The target was an (S)-ureidoglycine aminohydrolase cupin domain-containing protein.

Target sequence: MVARRTRSQVQVQASSAKAAMKIVVQRNPAEDVLKAKGVRSWPTWGCGVSKFPWTYQENETCYVLEGDVIVTPNGGEPVQIKAGDMATFPAGMSCTWDVKAPINKHYNFH

Starting nanobody, numbered sequentially rather than by an antibody scheme: QVQLVESGGGLVQPGRSLRLSCAASGYISSDYMVAWYRQAPGKQRELVASIVGVDKTHYADSVKGRFTISRDNGKNTVYLQMNSLKPEDTAVYYCNVPGLGYWGQGTQVTVSS

In silico complex, binder last:
């Protein structure tokens, strides 16, 4: 009984470790969406071609002005985000940023 | 668990320089980004400078050409050299390792005549 439950819990935990927090992407949102959120008044950030880990302490919504990045949540599937995309990253998510072309984006923590 | 301690802030006149240090209590791989943020009273925290490795840097437009971020992996320390300081640079400056979620307590920089 205990041994089967313990092995079953390990298998369930291993399966659950493949589940990842999700990045929400809106491709090429219309300008009225950007205006309603005030996106173009947010601060900007960018970097050149590079690869680095990142952990979100807050939710972040960004709108990519230039560039191309692949963001891979730990245990999850890679997500491509590029110029014209708006993405929301949930607080608590750990990931790897793989910047393929120099990126510049508006960002807002929430 | 790694701790970050910022130092080097102070009160200076416009046009002067300060050098901030961010000392980590343990090893942080050079693959991790280290960033300086600042927050003035009543404002949102903003990114000032970031570094990945030893030479992949980014600066906010408001500080480009005046501030330089650098990293000494042998001392587990990241620096922010702030030249030609302006009153609008007045803020609490924080270092952060975004990949690990580590933040320091901050160091005050006040630029006033």
């Amino acid at each position: 009984m205990v041994a089967r439950r313990t092995r079953s819990q390990v298998q369930v935990q291993a399966s659950s470790a493949k589940a990842a927090m999700k990045i929400v992407v809106q491709r090429n949102p219309a300008e009225d969406v950007l205006k309603a959120k005030g996106v173009r008044s947010w601060p900007t950030w960018g970097c050149g071609v590079s690869k680095f880990p990142w952990t979100y302490q807050e939710n972040e919504t960004c709108y990519v002005l230039e560039g191309d990045v692949i963001v891979t949540p730990n245990g999850g599937e890679p997500v491509q985000i590029k110029a014209g995309d708006m993405a929301t990253f949930p607080a608590g998510m750990s990931c790897t940023w793989d910047v393929k072309a120099p990126i510049n984006k508006h960002y807002n923590f929430h | 668990q790694v701790q970050l301690v910022e130092s080097g802030g102070g009160l200076v006149q416009p046009g002067r320089s300060l050098r901030l240090s961010c000392a980590a209590s343990g090893y942080i791989s050079s693959d991790y980004m280290v960033a300086w943020y600042r927050q003035a009273p009543g404002k949102q925290r903003e990114l000032v400078a970031s570094i990945v490795g030893v030479d992949k840097t980014h600066y906010a437009d408001s500080v480009k050409g005046r501030f330089t971020i650098s990293r000494d992996n042998g001392k587990n320390t990241v620096y922010l050299q702030m030249n030609s300081l302006k009153p609008e640079d007045t803020a609490v400056y924080y270092c952060n390792v975004p990949g690990l979620g580590y933040w320091g307590q901050g160091t005050q920089v006040t630029v006033s005549s």

All structures and outcomes described here were computed by a model, and none was tested experimentally.

The first mutant, D31S+Y32K, changed the binder's CDR1, where D31 had grazed the target's K51, F52 and P53, and Y32 had rested against P53. It was predicted to bind far more weakly than the baseline (the best design so far) and was dropped. The model could not place it reliably. Losing an aromatic ring against proline may have mattered, although neither mutation was isolated.

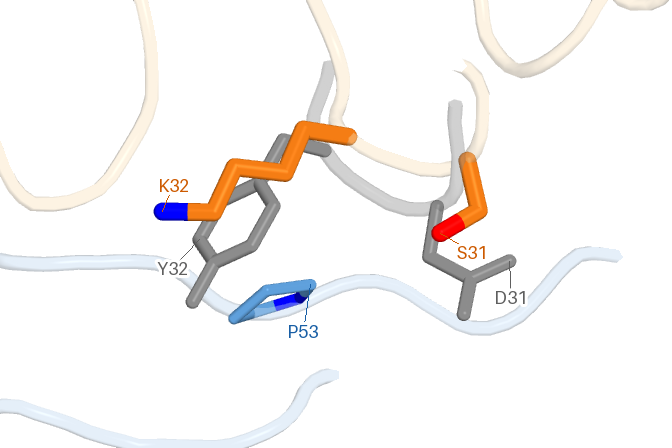
D31S+Y32K laid onto the baseline pose near the target's P53, with old side chains in gray, new ones in orange and target residues in blue. Dashes in these pictures mark polar contacts in a single prediction; the discussion ignores those that don't recur across predictions.

Also in CDR1, M33->F replaced a methionine nestled against the target's W45, F52 and W54. The mutation was predicted to be very harmful, and no dependable complex emerged. A rigid ring probably fitted poorly among aromatics that a flexible chain could accommodate.

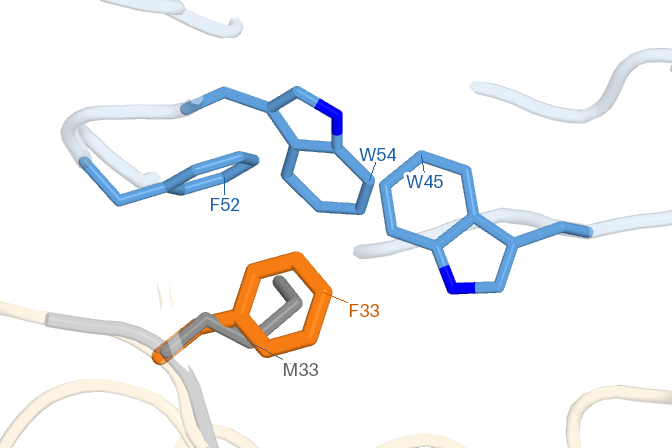
M33->F laid onto the baseline pose beside the target's W45, F52 and W54.

D31V+G99F altered the peripheral D31 together with a CDR3 glycine whose backbone hydrogen-bonded to the target's T55. By the model, this mutant was much less likely to bind. Its position was unresolved, perhaps because phenylalanine crowded the backbone contact, though the valine could also have been responsible.

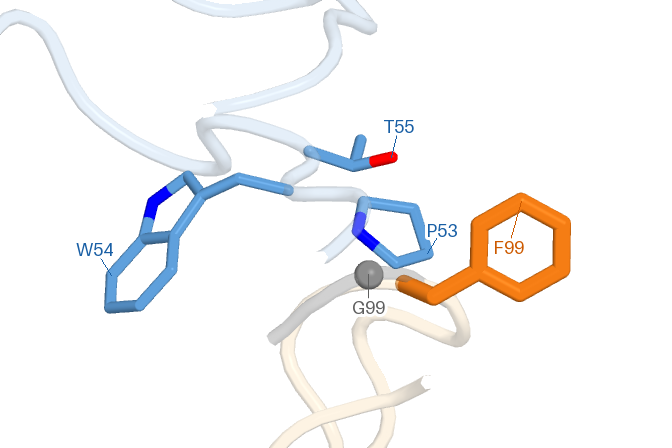
G99->F laid onto the baseline pose near the target's P53, W54 and T55.

D31K+H58Q reversed the charge at binder position 31 and replaced a CDR2 histidine that lay against the target's W45 and G46, hydrogen-bonding to the G46 backbone. Predicted binding was far weaker, with no credible arrangement of the chains. Glutamine can form hydrogen bonds but lacks histidine's flat ring, which may have contributed.

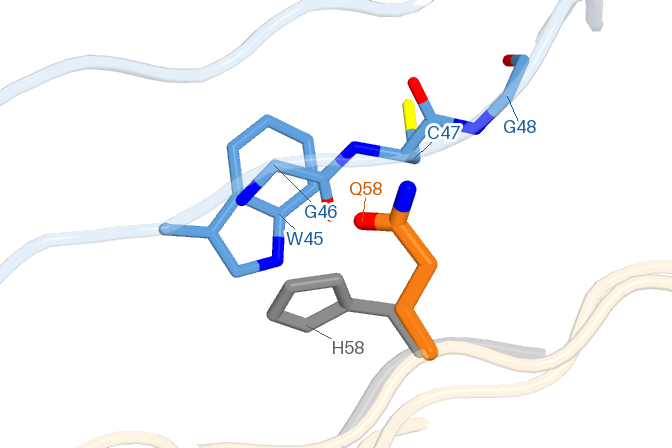
H58->Q laid onto the baseline pose beside the target's W45 through G48.

K56->D changed a CDR2 lysine that only brushed the target's V49 and S50. It was predicted to be strongly harmful and left the binding mode uncertain. The lost contacts were too slight to explain this, but a carboxylate might have been repelled by nearby backbone carbonyls.

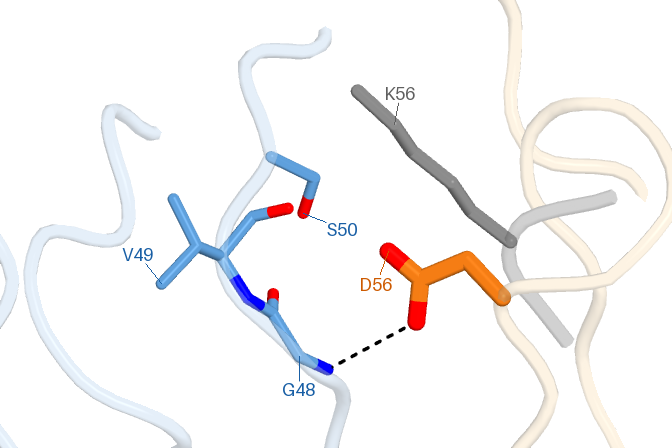
K56->D near the target's G48, V49 and S50.

V52->K put a charge in CDR2 where valine had pressed against the target's F52. The mutant was much less likely to bind, by the model, which found no convincing placement. Partly burying a charged group in a nonpolar contact was the likely cost.

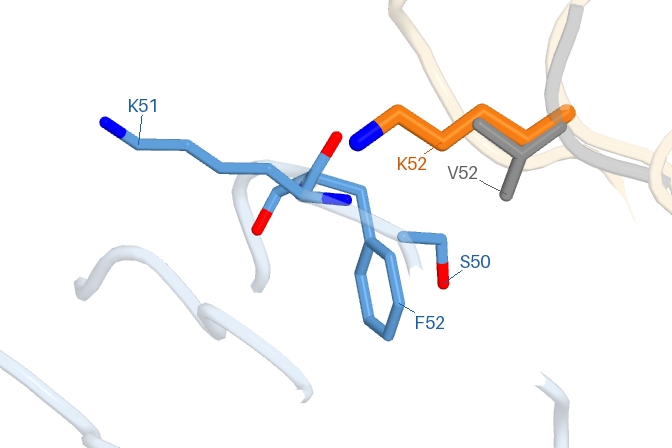
V52->K laid onto the baseline pose near the target's S50, K51 and F52.

K56->N returned to the lysine at the fringe of the target's V49 and S50. This mutant was predicted to bind more tightly and became the baseline. The asparagine lay against the target's G48 and hydrogen-bonded to the backbone of G48 and V49. Its short, neutral amide probably suited this loop because it could donate hydrogen bonds, unlike aspartate, with less flexibility than lysine.

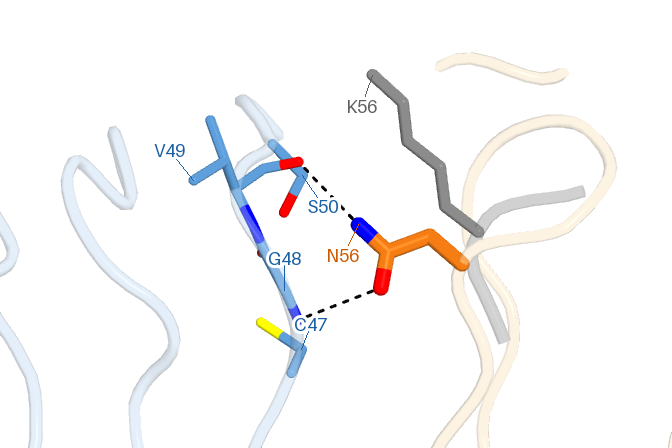
K56->N beside the target's C47 through S50.

D31->G removed the CDR1 side chain that skimmed the target's K51 to P53. It was predicted to be very harmful, and the complex was no longer well defined. Such light contacts did not explain the loss, and aspartate may instead have supported the loop's shape. The earlier double mutants involving D31 could therefore not be blamed simply on their other mutations.

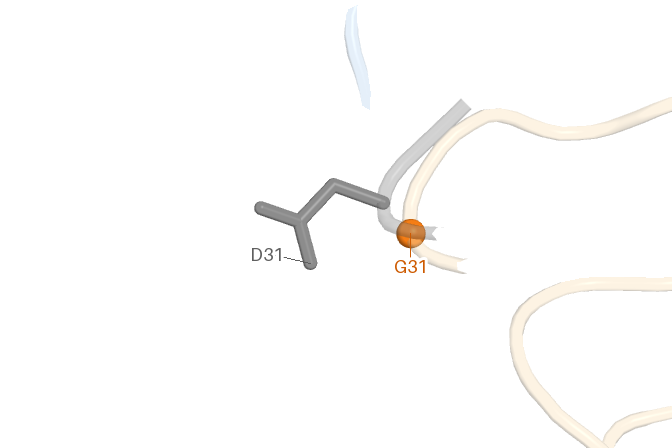
D31->G laid onto the baseline pose, with no target residue close enough to draw.

L100->Y enlarged a CDR3 residue that had no persistent contact with the target. The mutant was predicted to bind far more weakly and could not be positioned with confidence. The contacts offered no explanation.

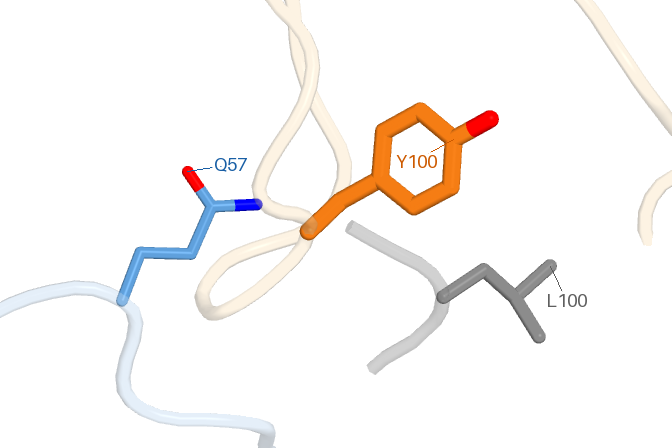
L100->Y laid onto the baseline pose near the target's Q57.

P98->Y replaced a CDR3 proline that sat against the target's W54 and formed a backbone-to-backbone hydrogen bond with T55. Binding became much less likely, by the model, and no trustworthy structure resulted. Proline's compact ring probably both fitted the tryptophan and held the backbone ready to pair.

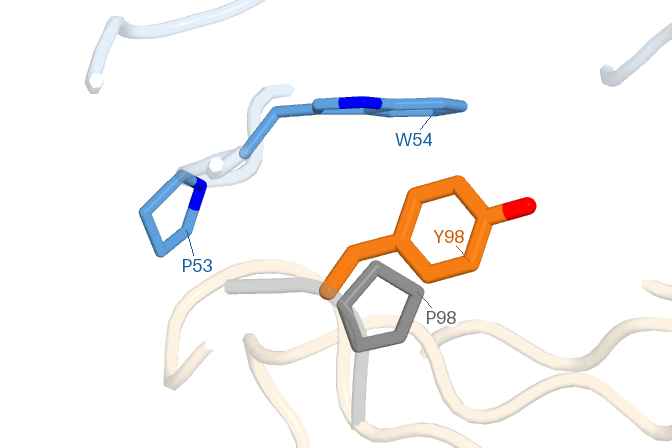
P98->Y beside the target's P53 and W54.

S50N+G99A changed a CDR2 serine hydrogen-bonded to the target's W45 and the CDR3 glycine bonded to T55. The mutant was predicted to bind far more tightly and replaced the baseline. N50 hydrogen-bonded to the target's G46 backbone, while A99 kept the T55 bond and added contact with P53. Elsewhere, the binder's M33 exchanged the target's W54 for C47, its V52 reached the target's S50, and the backbone of framework R45 bonded to the target's Y107, although N56 lost its hold on G48. An amide reaching the strand and a methyl filling a small gap could both have helped, but their effects were not separated.

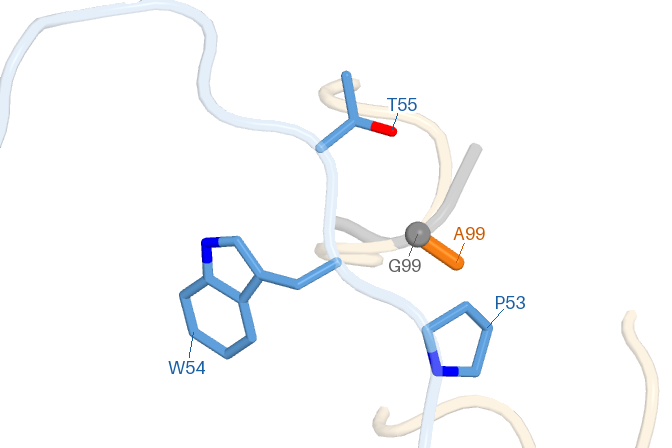
G99->A beside the target's P53, W54 and T55.

Y32N+A99L altered two binder residues that touched the target's P53, with A99 also bonded to T55. The pair was predicted to be very harmful and was discarded. Both new residues still touched P53 and the T55 bond survived, so the contacts did not account for the result. Losing the aromatic face or overfilling the alanine's space was plausible.

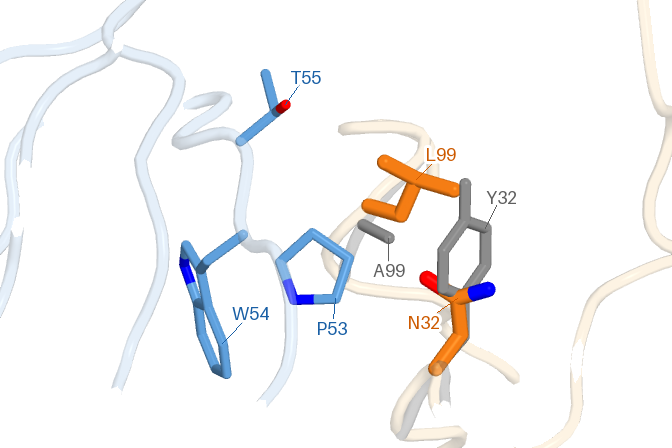
Y32N+A99L near the target's P53, W54 and T55.

V52->I lengthened the binder's valine lying against the target's S50 and F52. It was predicted to be harmless but no improvement, so valine stayed. Isoleucine kept the F52 contact and lost that with S50, suggesting that a branched, nonpolar side chain against F52 was what mattered.

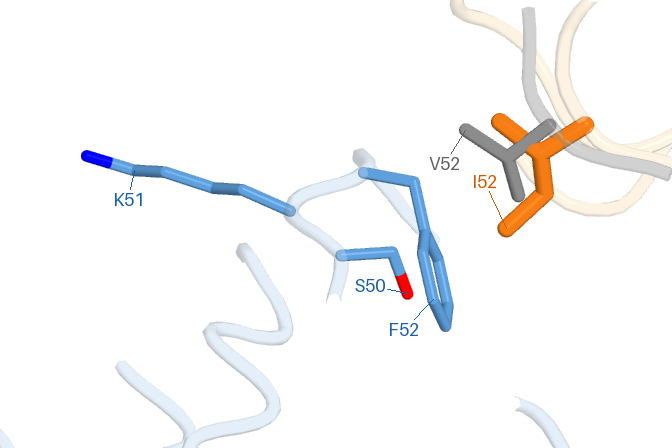
V52->I beside the target's S50, K51 and F52.

H58->T shortened the CDR2 histidine, which now rested on the target's G46 and C47. The mutant was predicted to bind much more weakly and was rejected. Threonine kept those contacts and bonded to the target's G48 backbone, but the binder's R45, N50 and G101 lost their hydrogen bonds to Y107, G46 and Q57, respectively. The histidine ring may have held the binder in a position that allowed these other bonds.

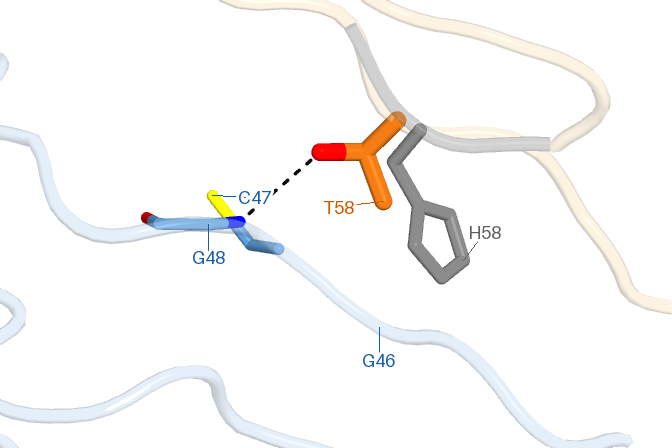
H58->T beside the target's G46, C47 and G48.

N56P+P98V replaced the asparagine bonded to the target's V49 backbone and the proline that met W54 and T55. By the model, this mutant was far less likely to bind, and the baseline stood. V98 preserved the proline's contacts, but P56, unable to donate a hydrogen bond, disengaged. The binder's Y37, L47 and H58 gained packing against the target's F109, Y107 and W45, respectively, while R45 and N50 lost their hydrogen bonds and V52 left the target's S50. The added packing apparently did not compensate, though neither mutation could be singled out.

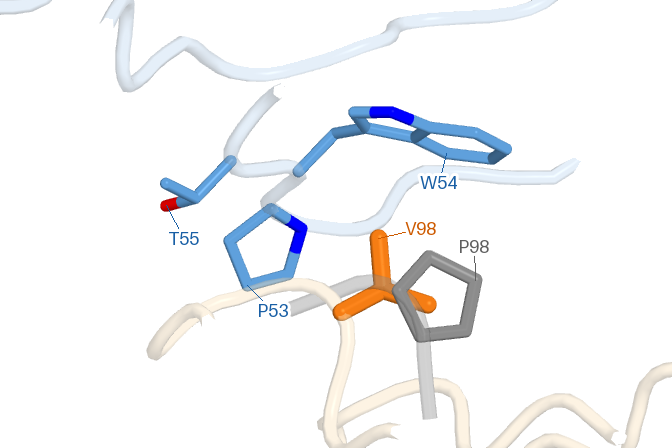
P98->V beside the target's P53, W54 and T55.

D31L+Y102K changed two marginal binder residues, D31 near the target's K51 to P53 and CDR3 Y102 near Q57. Much weaker binding was predicted, without a reliable complex. The contacts again gave little explanation, although the result matched the other replacements of D31.

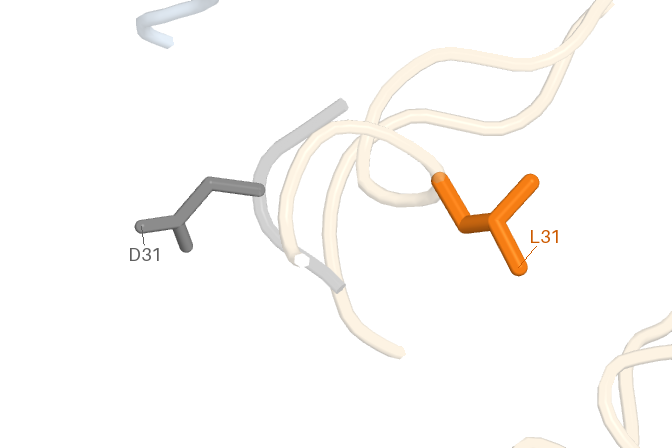
D31->L laid onto the baseline pose, with no target residue near enough to show.

M33L+L100Y changed the methionine against the target's W45, C47 and F52 and the CDR3 leucine that lacked a lasting contact. The combination was predicted to be helpful and was carried forward. L33 kept the methionine's partners and Y100 grazed the target's T55. Framework Y37 gained contact with the target's Y107 and F109, while the binder's H58 left C47. Leucine may have fitted the aromatic patch where phenylalanine could not. However, L100->Y alone had been predicted to be very harmful on an earlier baseline, so its effect may have depended on context, and neither mutation could be credited separately.

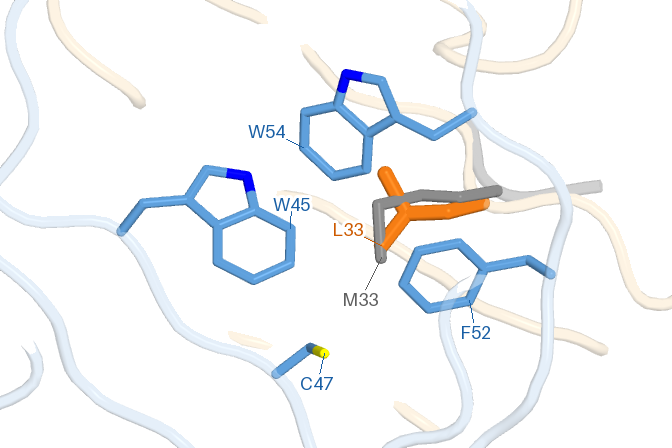
M33->L beside the target's W45, C47, F52 and W54.

The best design overall carried M33L+S50N+K56N+G99A+L100Y. It was predicted to bind far more tightly than the starting nanobody, with a confidently modelled interface.

Final sequence: QVQLVESGGGLVQPGRSLRLSCAASGYISSDYLVAWYRQAPGKQRELVANIVGVDNTHYADSVKGRFTISRDNGKNTVYLQMNSLKPEDTAVYYCNVPAYGYWGQGTQVTVSS

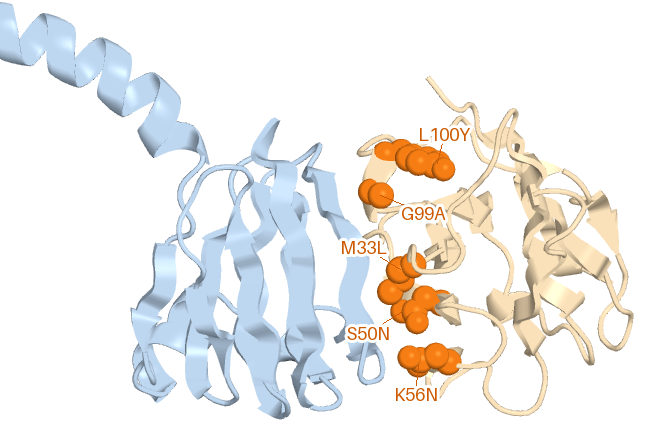
The whole final complex, with the target in pale blue, the binder in pale orange and side chains that differ from the start as orange spheres.

The predictions favored a binder that covered the target's exposed aromatics with modest nonpolar side chains and hydrogen-bonded to its backbone. On the binder, this meant leucine or methionine at 33 against W45, C47 and F52, valine or isoleucine at 52 against F52, and proline at 98 against W54. Tyrosine at 32 and alanine at 99 covered the target's P53, and the backbone at 98 and 99 bonded to T55. Neutral amides at binder positions 50 and 56 suited the target's G46 and V49 backbone, with histidine at 58 lying over G46. Framework Y37, R45 and L47 extended the interface across the target's W45, Y107 and F109.

The predictions disfavored aromatic rings at binder positions 33 and 98, lysine at 52, aspartate at 56 and replacement of H58. Side chains larger than alanine at 99 and changes to Y32 also fared badly, although only in combination with other mutations. They also favored leaving the binder's D31 alone, since every mutant that replaced it was predicted to bind far more weakly despite its slight contact with the target.